# Mutating a minibinder against a Desulfobacterales nucleotidyltransferase domain

The starting design is a 63-residue minibinder that lays its third strand alongside a strand of its target, a nucleotidyltransferase domain-containing protein from Desulfobacterales.

Starting design: LLEDLKKEIKVDEENGIVYLLPISRNLTEEEEEEVDKIFKEIVKKIEKEKGKKFDPAFFVIIE

Target: MRQPINTKKLIEKIEKFANDISSEKGPFILFGLFQREKLINSWDLVICASWLKLHDFNVLKYIENKLRYYIEEDERLSIGRLVTISQDNPWISEVLAIPKNKKGITELRNSELFGHNMRQAFIIKSQ

Backbone model:
């Protein structure tokens, strides 16, 4: 037992965060929580959006600070990396080609994504 | 690598956050793991120097 956080509750809070950011800035191409096989108690928060300039620290800081308003400290610590990906990266096209639940969050297990084996993934927003 | 990390550290004392900005597009998985370890050590040093708690925020760019 690594961390006693409620993953379902975390996902619900992160979805609300995504909805609010999308309303303010614009749609996400991809937004989700991804657990690489090597990770045990940690997630990568993966973000791709046309409005997101990859090298703009002000945007990254805005995301980080706003995220802390939606989730608890222990939940934030379970997110080990904030990962932004260019919409031109072929890994984005690859993920978008995966059949997804149009009405809700898509859960994947033991899948190869972004050049890694993913133990688990929750695709919260995708185009 | 350490010199590059120091340049990408930003401290937000008001919010109690230490940021690591993306440092390189060509880091290997092993290098990223080492960077994460070093970054957490730097955060601990900053906590000791400032006498207060700081949270790490590790940013990665994939192009």
């Amino acid at each position: 037992m690594r961390q006693p956080i409620n993953t379902k509750k975390l996902i619900e809070k992160i979805e609300k965060f995504a909805n609010d950011i999308s309303s303010e800035k614009g749609p996400f191409i991809l937004f989700g929580l991804f657990q690489r096989e090597k990770l045990i108690n940690s997630w990568d928060l993966v973000i791709c959006a046309s409005w997101l300039k990859l090298h703009d620290f002000n945007v990254l800081k805005y995301i980080e600070n706003k995220l802390r308003y939606y989730i608890e400290e222990d939940e934030r610590l379970s997110i080990g990396r904030l990962v932004t990906i260019s919409q031109d990266n072929p890994w984005i096209s690859e993920v978008l080609a995966i059949p997804k639940n149009k009405k809700g969050i898509t859960e994947l297990r033991n899948s190869e994504l972004f050049g890694h084996n993913m133990r688990q993934a929750f695709i919260i927003k995708s185009q | 690598l350490l010199e590059d990390l120091k340049k990408e550290i930003k401290v937000d004392e008001e919010n109690g956050i230490v940021y690591l900005l993306p440092i390189s597009r060509n880091l290997t998985e092993e290098e990223e793991e080492e960077v994460d370890k070093i970054f957490k050590e730097i955060v601990k040093k900053i906590e000791k120097e400032k006498g207060k708690k700081f949270d790490p925020a590790f940013f990665v760019i994939i192009e």

The binder's Phe58, Val60 and Ile62 form backbone hydrogen bonds with target Leu82, Thr84 and Ser86. Beside this pairing, the binder's Tyr19, Leu21 and Phe59 rest against a target helix carrying Phe57, Leu60 and Glu64, while its second helix offers acidic side chains to target Lys38 and Arg81. All structures and binding outcomes here come from computational prediction rather than measurement. Each trial mutates the working design, the best so far, which at first is the starting design.

1. Binder Tyr19 hydrogen-bonds to target Asn65, and binder Ile62 nestles against target Val83, Ile85 and Trp91. What do Y19F and I62W do together? Predicted affinity stays about the same, and neither is kept. The tryptophan reaches target Phe114 and His116 but loses the backbone bond to Ser86, while the phenylalanine lacks the hydroxyl that bonded to target Asn65. Gains and losses may cancel.

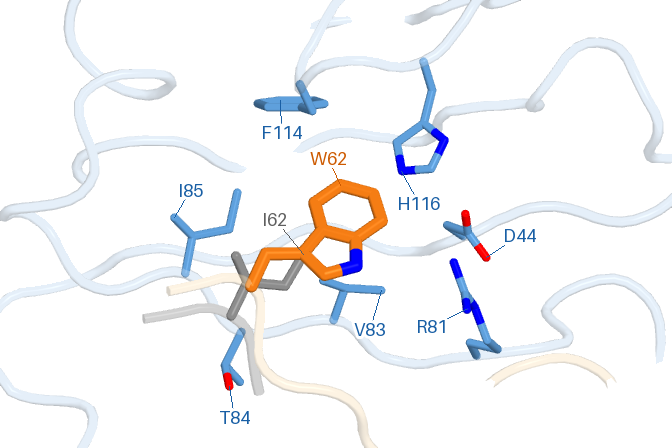
I62W is shown with the old side chain in gray, the new one in orange and target residues, including Val83, Ile85, Phe114 and His116, in blue. Only one of the repeated predictions is pictured each time, with dashes for its possible hydrogen bonds; some don't hold up in repeat predictions, and the text doesn't count them.

2. What happens with the polar mutations N15S, V60D and I62S, where the old residues respectively touch target Asn65, Arg81 and Val83, and the patch around Ile85? Predicted affinity hardly moves. Binder Asp60 forms a salt bridge with target Arg81 as binder Glu32 loses its own. Binder Ser62 bonds to target Asn89, and Ser15 only grazes the target. New polar contacts plausibly offset lost hydrophobic ones.

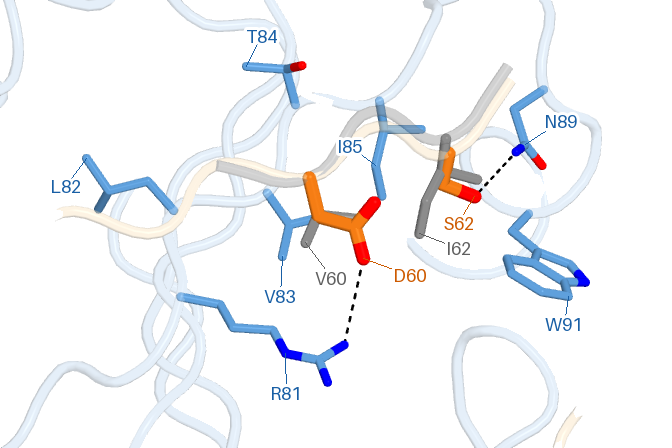
I62S and V60D appear with target Arg81, Val83, Ile85, Asn89 and Trp91.

3. Binder Leu21 leans on target Phe57, whereas binder Arg25 has no lasting partner. How do L21K and R25A fare? Predicted affinity is lower. The lysine still meets target Phe57, but binder Tyr19 loses its contacts with target Glu64 and Asn65. A charge may unsettle this hydrophobic cluster, though R25A could also contribute.

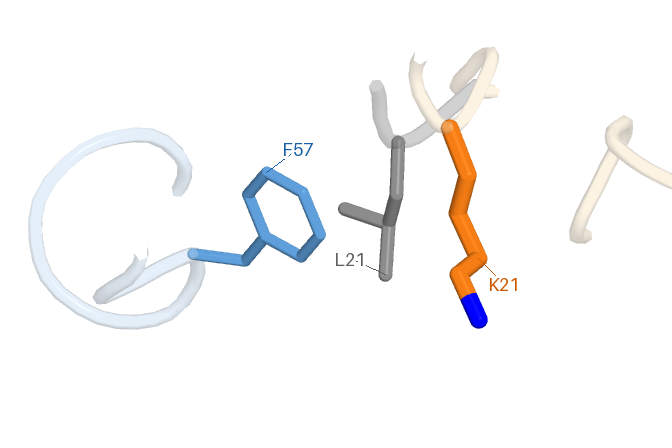
L21K is drawn beside target Phe57.

4. What follows from K53N and E63H, which replace a lysine paired with target Glu73 and a glutamate bonded to target His55? The pair lowers predicted affinity. Both interactions disappear, although the new histidine touches target Leu54. Either loss could be responsible, since asparagine lacks lysine's charge and reach, and histidine lacks glutamate's carboxylate.

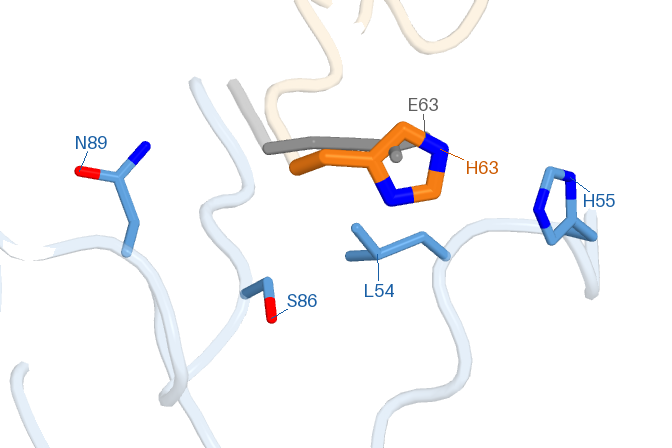
E63H is shown among target Leu54, His55, Ser86 and Asn89.

5. Binder Tyr19 and Leu21 share target Phe57, and the tyrosine also contacts target Lys61, Glu64 and Asn65. What comes of Y19Q and L21F, with R25N outside the interface? Predicted affinity is far lower. The binder can no longer be placed reliably, so no new contacts can be described. Losing the tyrosine ring while enlarging its neighbour may spoil the fit against the target helix.

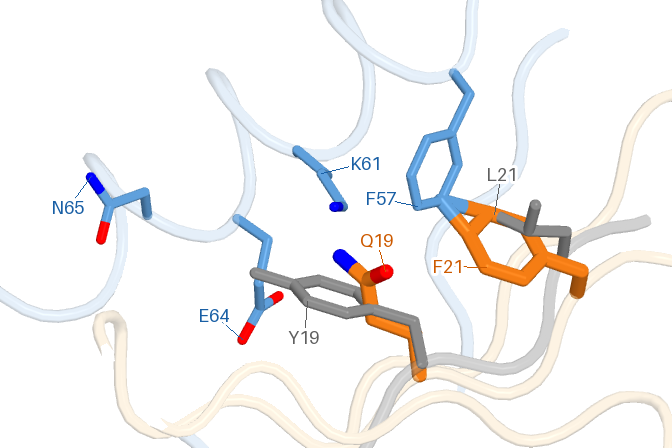
Y19Q and L21F appear with target Phe57, Lys61, Glu64 and Asn65.

6. Binder Glu29 contacts target Lys38 and His116, while binder Glu63 bonds to target His55 and Asn89. What if E29D shortens the first and E63R reverses the charge of the second? There is little change in predicted affinity. The aspartate scarcely reaches its partners, but the arginine preserves both hydrogen bonds. Those bonds may matter more at position 63 than the charge does.

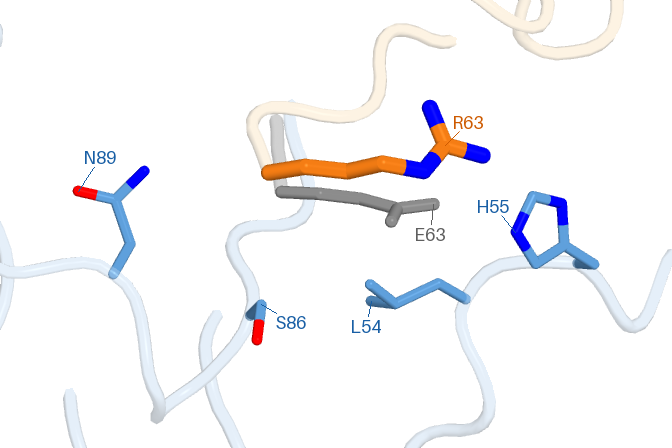
Target Leu54, His55, Ser86 and Asn89 are drawn around E63R.

7. Binder Phe59 sits among target Phe57, Leu60, Glu64 and Leu82. How does F59Y do alongside E29N, which removes the acid facing target Lys38? Predicted affinity holds roughly level. The salt bridge goes, while the tyrosine stays against target Leu60 and Leu82 and bonds to Glu64 and the Leu60 backbone. The site seems to accept a hydroxyl that finds partners.

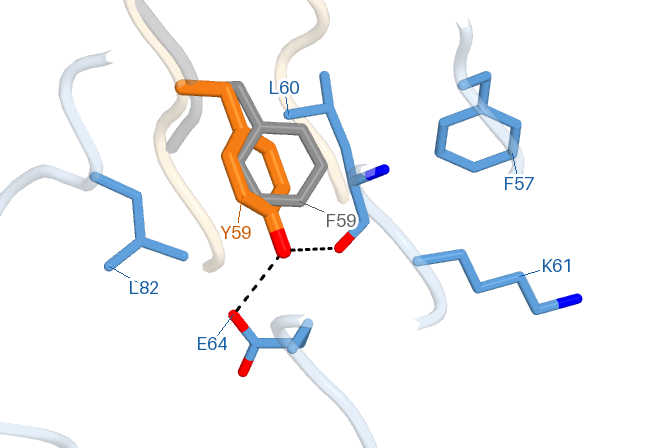
F59Y is shown with target Phe57, Leu60, Glu64 and Leu82.

8. What about E29R, opposite target Lys38, combined with F59L and I62A, which trim the side chains meeting target Leu60 and Trp91 respectively? The result is a similar predicted affinity. The arginine sits near a like charge, and the alanine retains the backbone bonds and contact with target Ile85. The leucine still covers target Phe57, Leu60 and Leu82, suggesting that hydrophobic bulk can stand in for a ring.

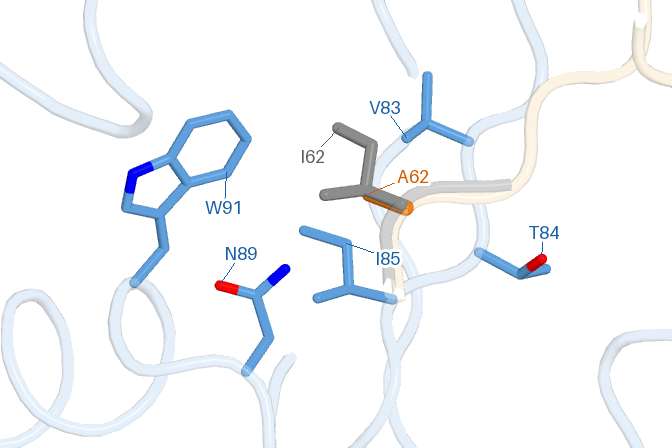
I62A appears beside target Val83, Ile85 and Trp91.

9. Binder Asn26 makes no steady contact, and binder Ile61 touches target Leu54 and His55. Where do N26K and I61V lead? Predicted affinity is higher, and both mutations enter the working design. The valine keeps the same partners and the lysine finds none, while the binder's Glu32 loses its salt bridge and its Glu63 a backbone bond. The contacts do not explain this gain.

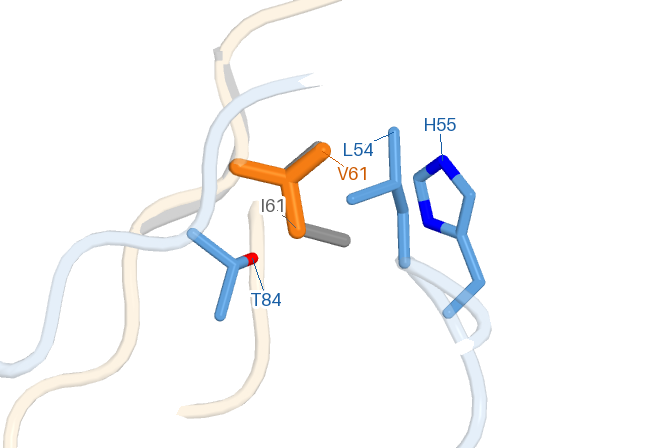
I61V is drawn with target Leu54, His55 and Thr84.

10. Binder Glu32 now lacks a partner, binder Asp55 pairs with target Arg68 near the acidic Glu73, and binder Val60 touches target Arg81 and Val83. What do E32L, D55K and V60T bring? They raise predicted affinity, and all three are carried forward. The leucine and threonine lie against target Arg81, and the lysine pairs with target Glu73 despite the nearby Arg68. Binder Glu29 gains salt bridges to target Arg36 and Arg81. Better charge pairing may help, but no single mutation can be credited.

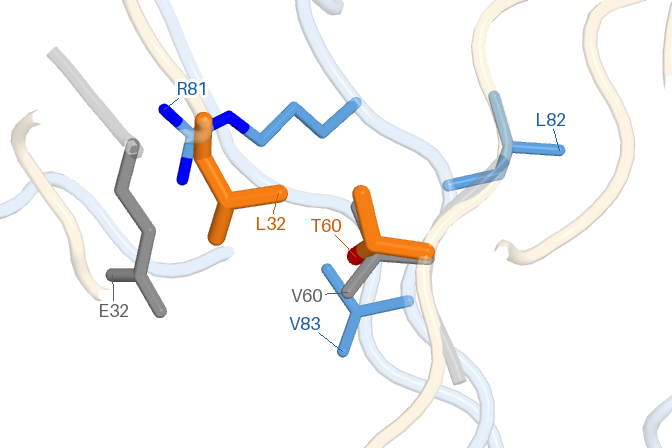
V60T and E32L are shown with target Arg81, Leu82 and Val83.

11. In the new working design, Glu33 pairs with target Lys38, and binder Phe58 lies along target Arg81. How do E33R and F58Q play out? Predicted affinity drops. The glutamine keeps the ring's contacts, but the arginine faces a like charge, and binder Glu29 loses its salt bridges. Adding positive charge beside this basic patch is the likelier cause.

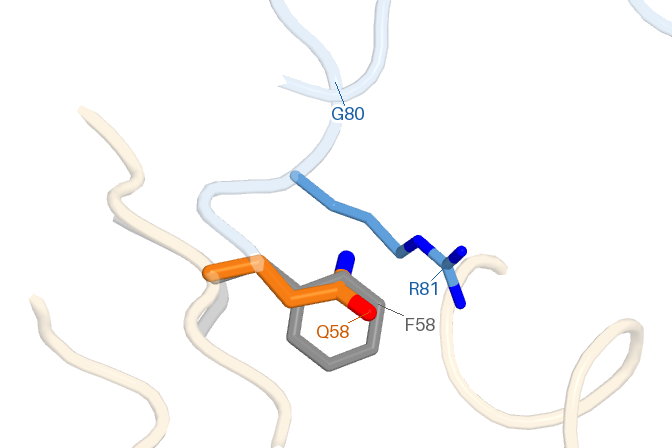
F58Q appears next to target Gly80 and Arg81.

12. What is the effect of D12E and F59S, given that the aspartate pairs with target Lys61 and the phenylalanine contacts target Leu60, Glu64 and Leu82? Predicted affinity falls sharply. Binder Glu12 turns to target Phe57, and binder Glu14 takes over the salt bridge. The serine still touches both target leucines but offers them little nonpolar surface, which probably accounts for much of the loss.

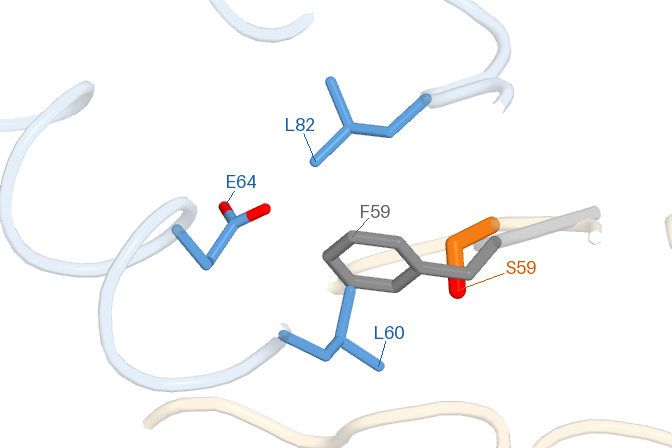
F59S is shown among target Leu60, Glu64 and Leu82.

13. Binder Asn15 now only brushes target Asn65, while binder Thr60 sits against target Arg81. What happens when N15Q and T60M lengthen both? Predicted affinity comes out lower. The glutamine adds nothing evident, and the methionine reaches target Val83. Target Arg81 now pairs with binder Asp36, and binder Glu29 loses its salt bridges, so the bulkier side chain may disturb that network.

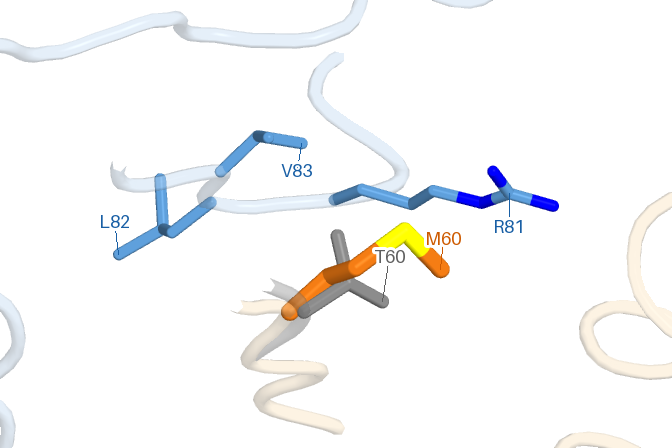
Target Arg81, Leu82 and Val83 are drawn beside T60M.

14. How does the design respond to P22I, E29D and F58L, where the proline touches target Leu60, the glutamate pairs with target Arg36 and Arg81, and the ring meets that same Arg81? Predicted affinity is essentially unchanged, so the working design stands. The isoleucine loses contact, but the aspartate holds target Arg36 and bonds to His116, and the leucine keeps the ring's contacts. A shorter acid apparently serves here.

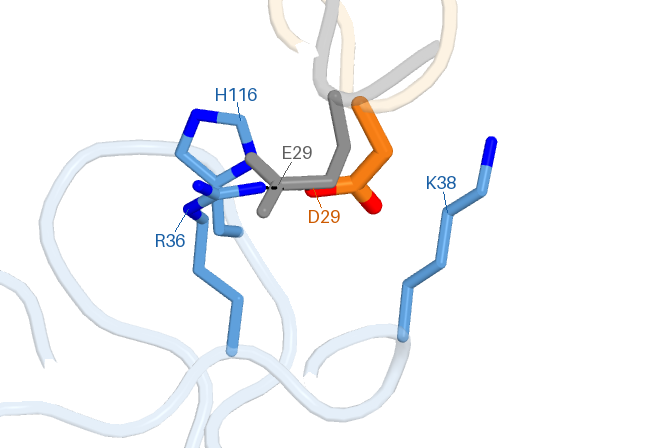
E29D is shown with target Arg36, Lys38 and His116, the old binder being overlaid on the new pose.

15. Binder Leu21 meets target Phe57, and binder Phe59 meets target Leu60, Glu64 and Leu82. What do L21T and F59A yield? They give a lower predicted affinity. The threonine only skims the target helix, the alanine misses target Glu64, and the binder's Asp12 and Pro22 lose their contacts too. Reduced hydrophobic cover over this helix is a reasonable explanation.

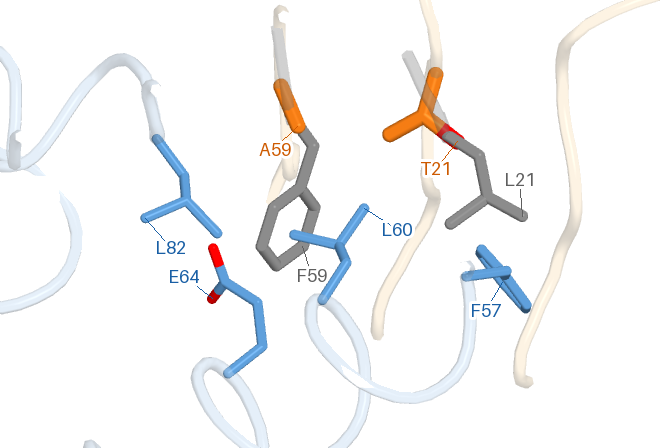
F59A and L21T appear with target Phe57, Leu60, Glu64 and Leu82.

16. Binder Glu29 pairs with target Arg36 and Arg81, binder Lys55 pairs with target Glu73, and binder Pro56 grazes target Arg68 and Arg76. What results from E29N, K55E and P56D? Predicted affinity is much lower. Both new acids engage target Arg68, the aspartate by a backbone bond, but the glutamate also sits near target Glu73 and the asparagine forms no salt bridges. Lost charge pairs and lost proline rigidity may both contribute.

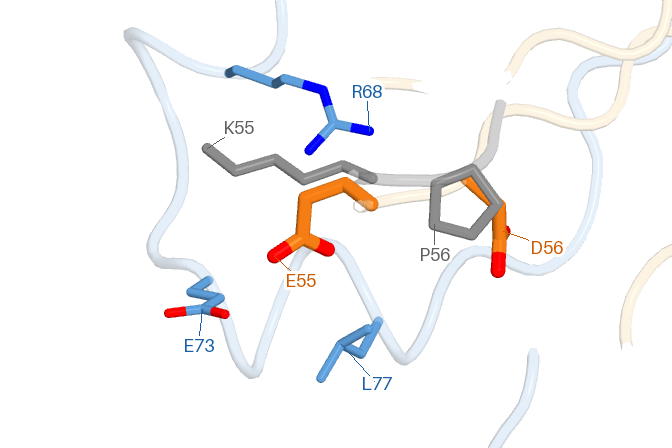
K55E and P56D are drawn with target Arg68, Glu73 and Leu77.

17. What if K55S shortens the side chain between target Arg68 and Glu73, while V61I restores isoleucine beside target Leu54 and His55? Predicted affinity remains comparable, and neither is adopted. The serine hydrogen-bonds to both charged residues, perhaps replacing the salt bridge without the repulsion. The isoleucine keeps the valine's partners.

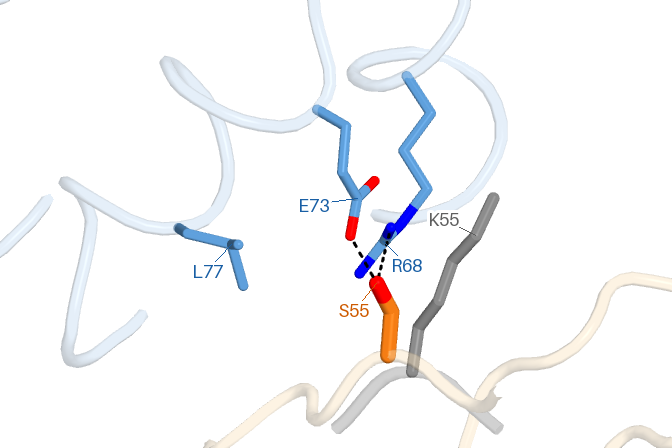
K55S is shown beside target Arg68, Glu73 and Leu77.

18. Along the binder, Phe59, Ile62 and Glu63 contact the target around Leu60, Trp91 and His55 respectively. How do F59T, I62F and E63S turn out? Predicted affinity declines steeply. The new phenylalanine preserves the isoleucine's contacts, but the threonine loses target Glu64 and the serine loses target His55. A small residue at position 59 is again the main suspect, though it is not tested alone.

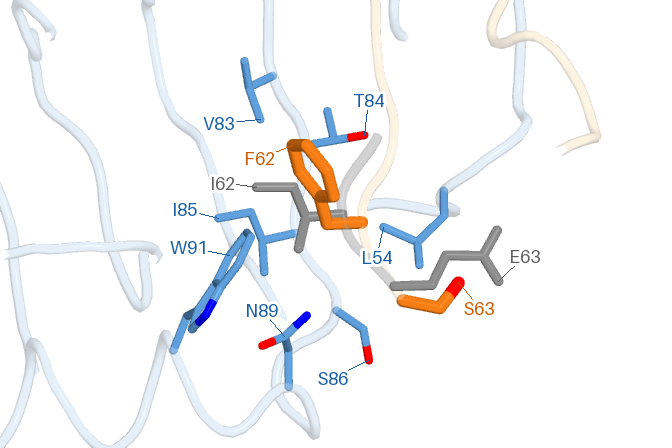
I62F and E63S appear with target Leu54, Val83, Ile85, Asn89 and Trp91.

19. Binder Glu29 engages target Arg36, Arg81 and His116, and binder Ile62 covers target Val83, Ile85 and Trp91. What do E29Q and I62V do? Predicted affinity is lower. The glutamine has no stable partner, the valine misses target Val83, and binder Lys55 loses its salt bridge. Since smaller residues at position 62 are tolerated in earlier trials, the missing negative charge seems the likelier cause.

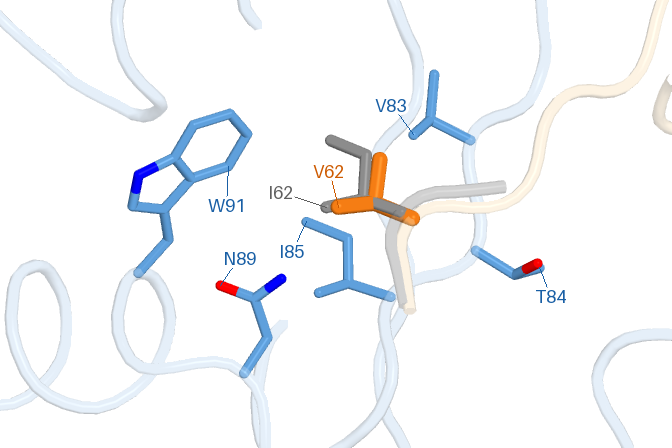
I62V is drawn with target Val83, Ile85 and Trp91.

The best design overall is that of trial 10, carrying N26K, E32L, D55K, V60T and I61V. Its predicted affinity is far higher than the starting design's, and its interface is modelled with confidence.

Final design: LLEDLKKEIKVDEENGIVYLLPISRKLTEEELEEVDKIFKEIVKKIEKEKGKKFKPAFFTVIE

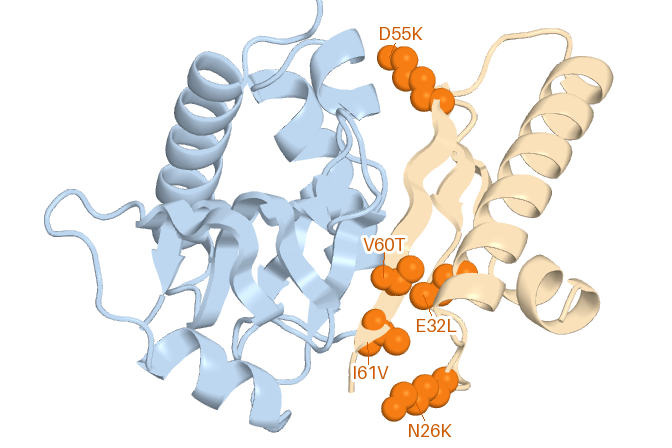
The whole final complex shows the target in pale blue, the binder in pale orange and the side chains that differ from the start as orange spheres.

What, then, does this target want from a binder? The predictions favor a strand whose positions 58, 60 and 62 pair with the backbone of target Leu82, Thr84 and Ser86. That pairing survives many side-chain changes, and the best design uses phenylalanine, threonine and isoleucine, with valine at 61. Against the target helix, the predictions favor a large hydrophobic residue at binder position 59, whether phenylalanine, tyrosine or leucine, supported by the binder's Tyr19 and Leu21.

Around this core, they favor acids at binder positions 29 and 33 facing target Arg36, Lys38 and Arg81, although the acid at 29 seems to matter only in the improved design, with leucine at 32. Lysine or serine suits binder position 55, between target Arg68 and Glu73, and position 63 appears best served by a hydrogen-bond partner for target His55. The changes to avoid, each seen only alongside other mutations, are a small residue at 59, replacing the leucine at 21, methionine at 60, a positive charge at 33, a neutral amide at 29 in the improved design, and acids at both 55 and 56.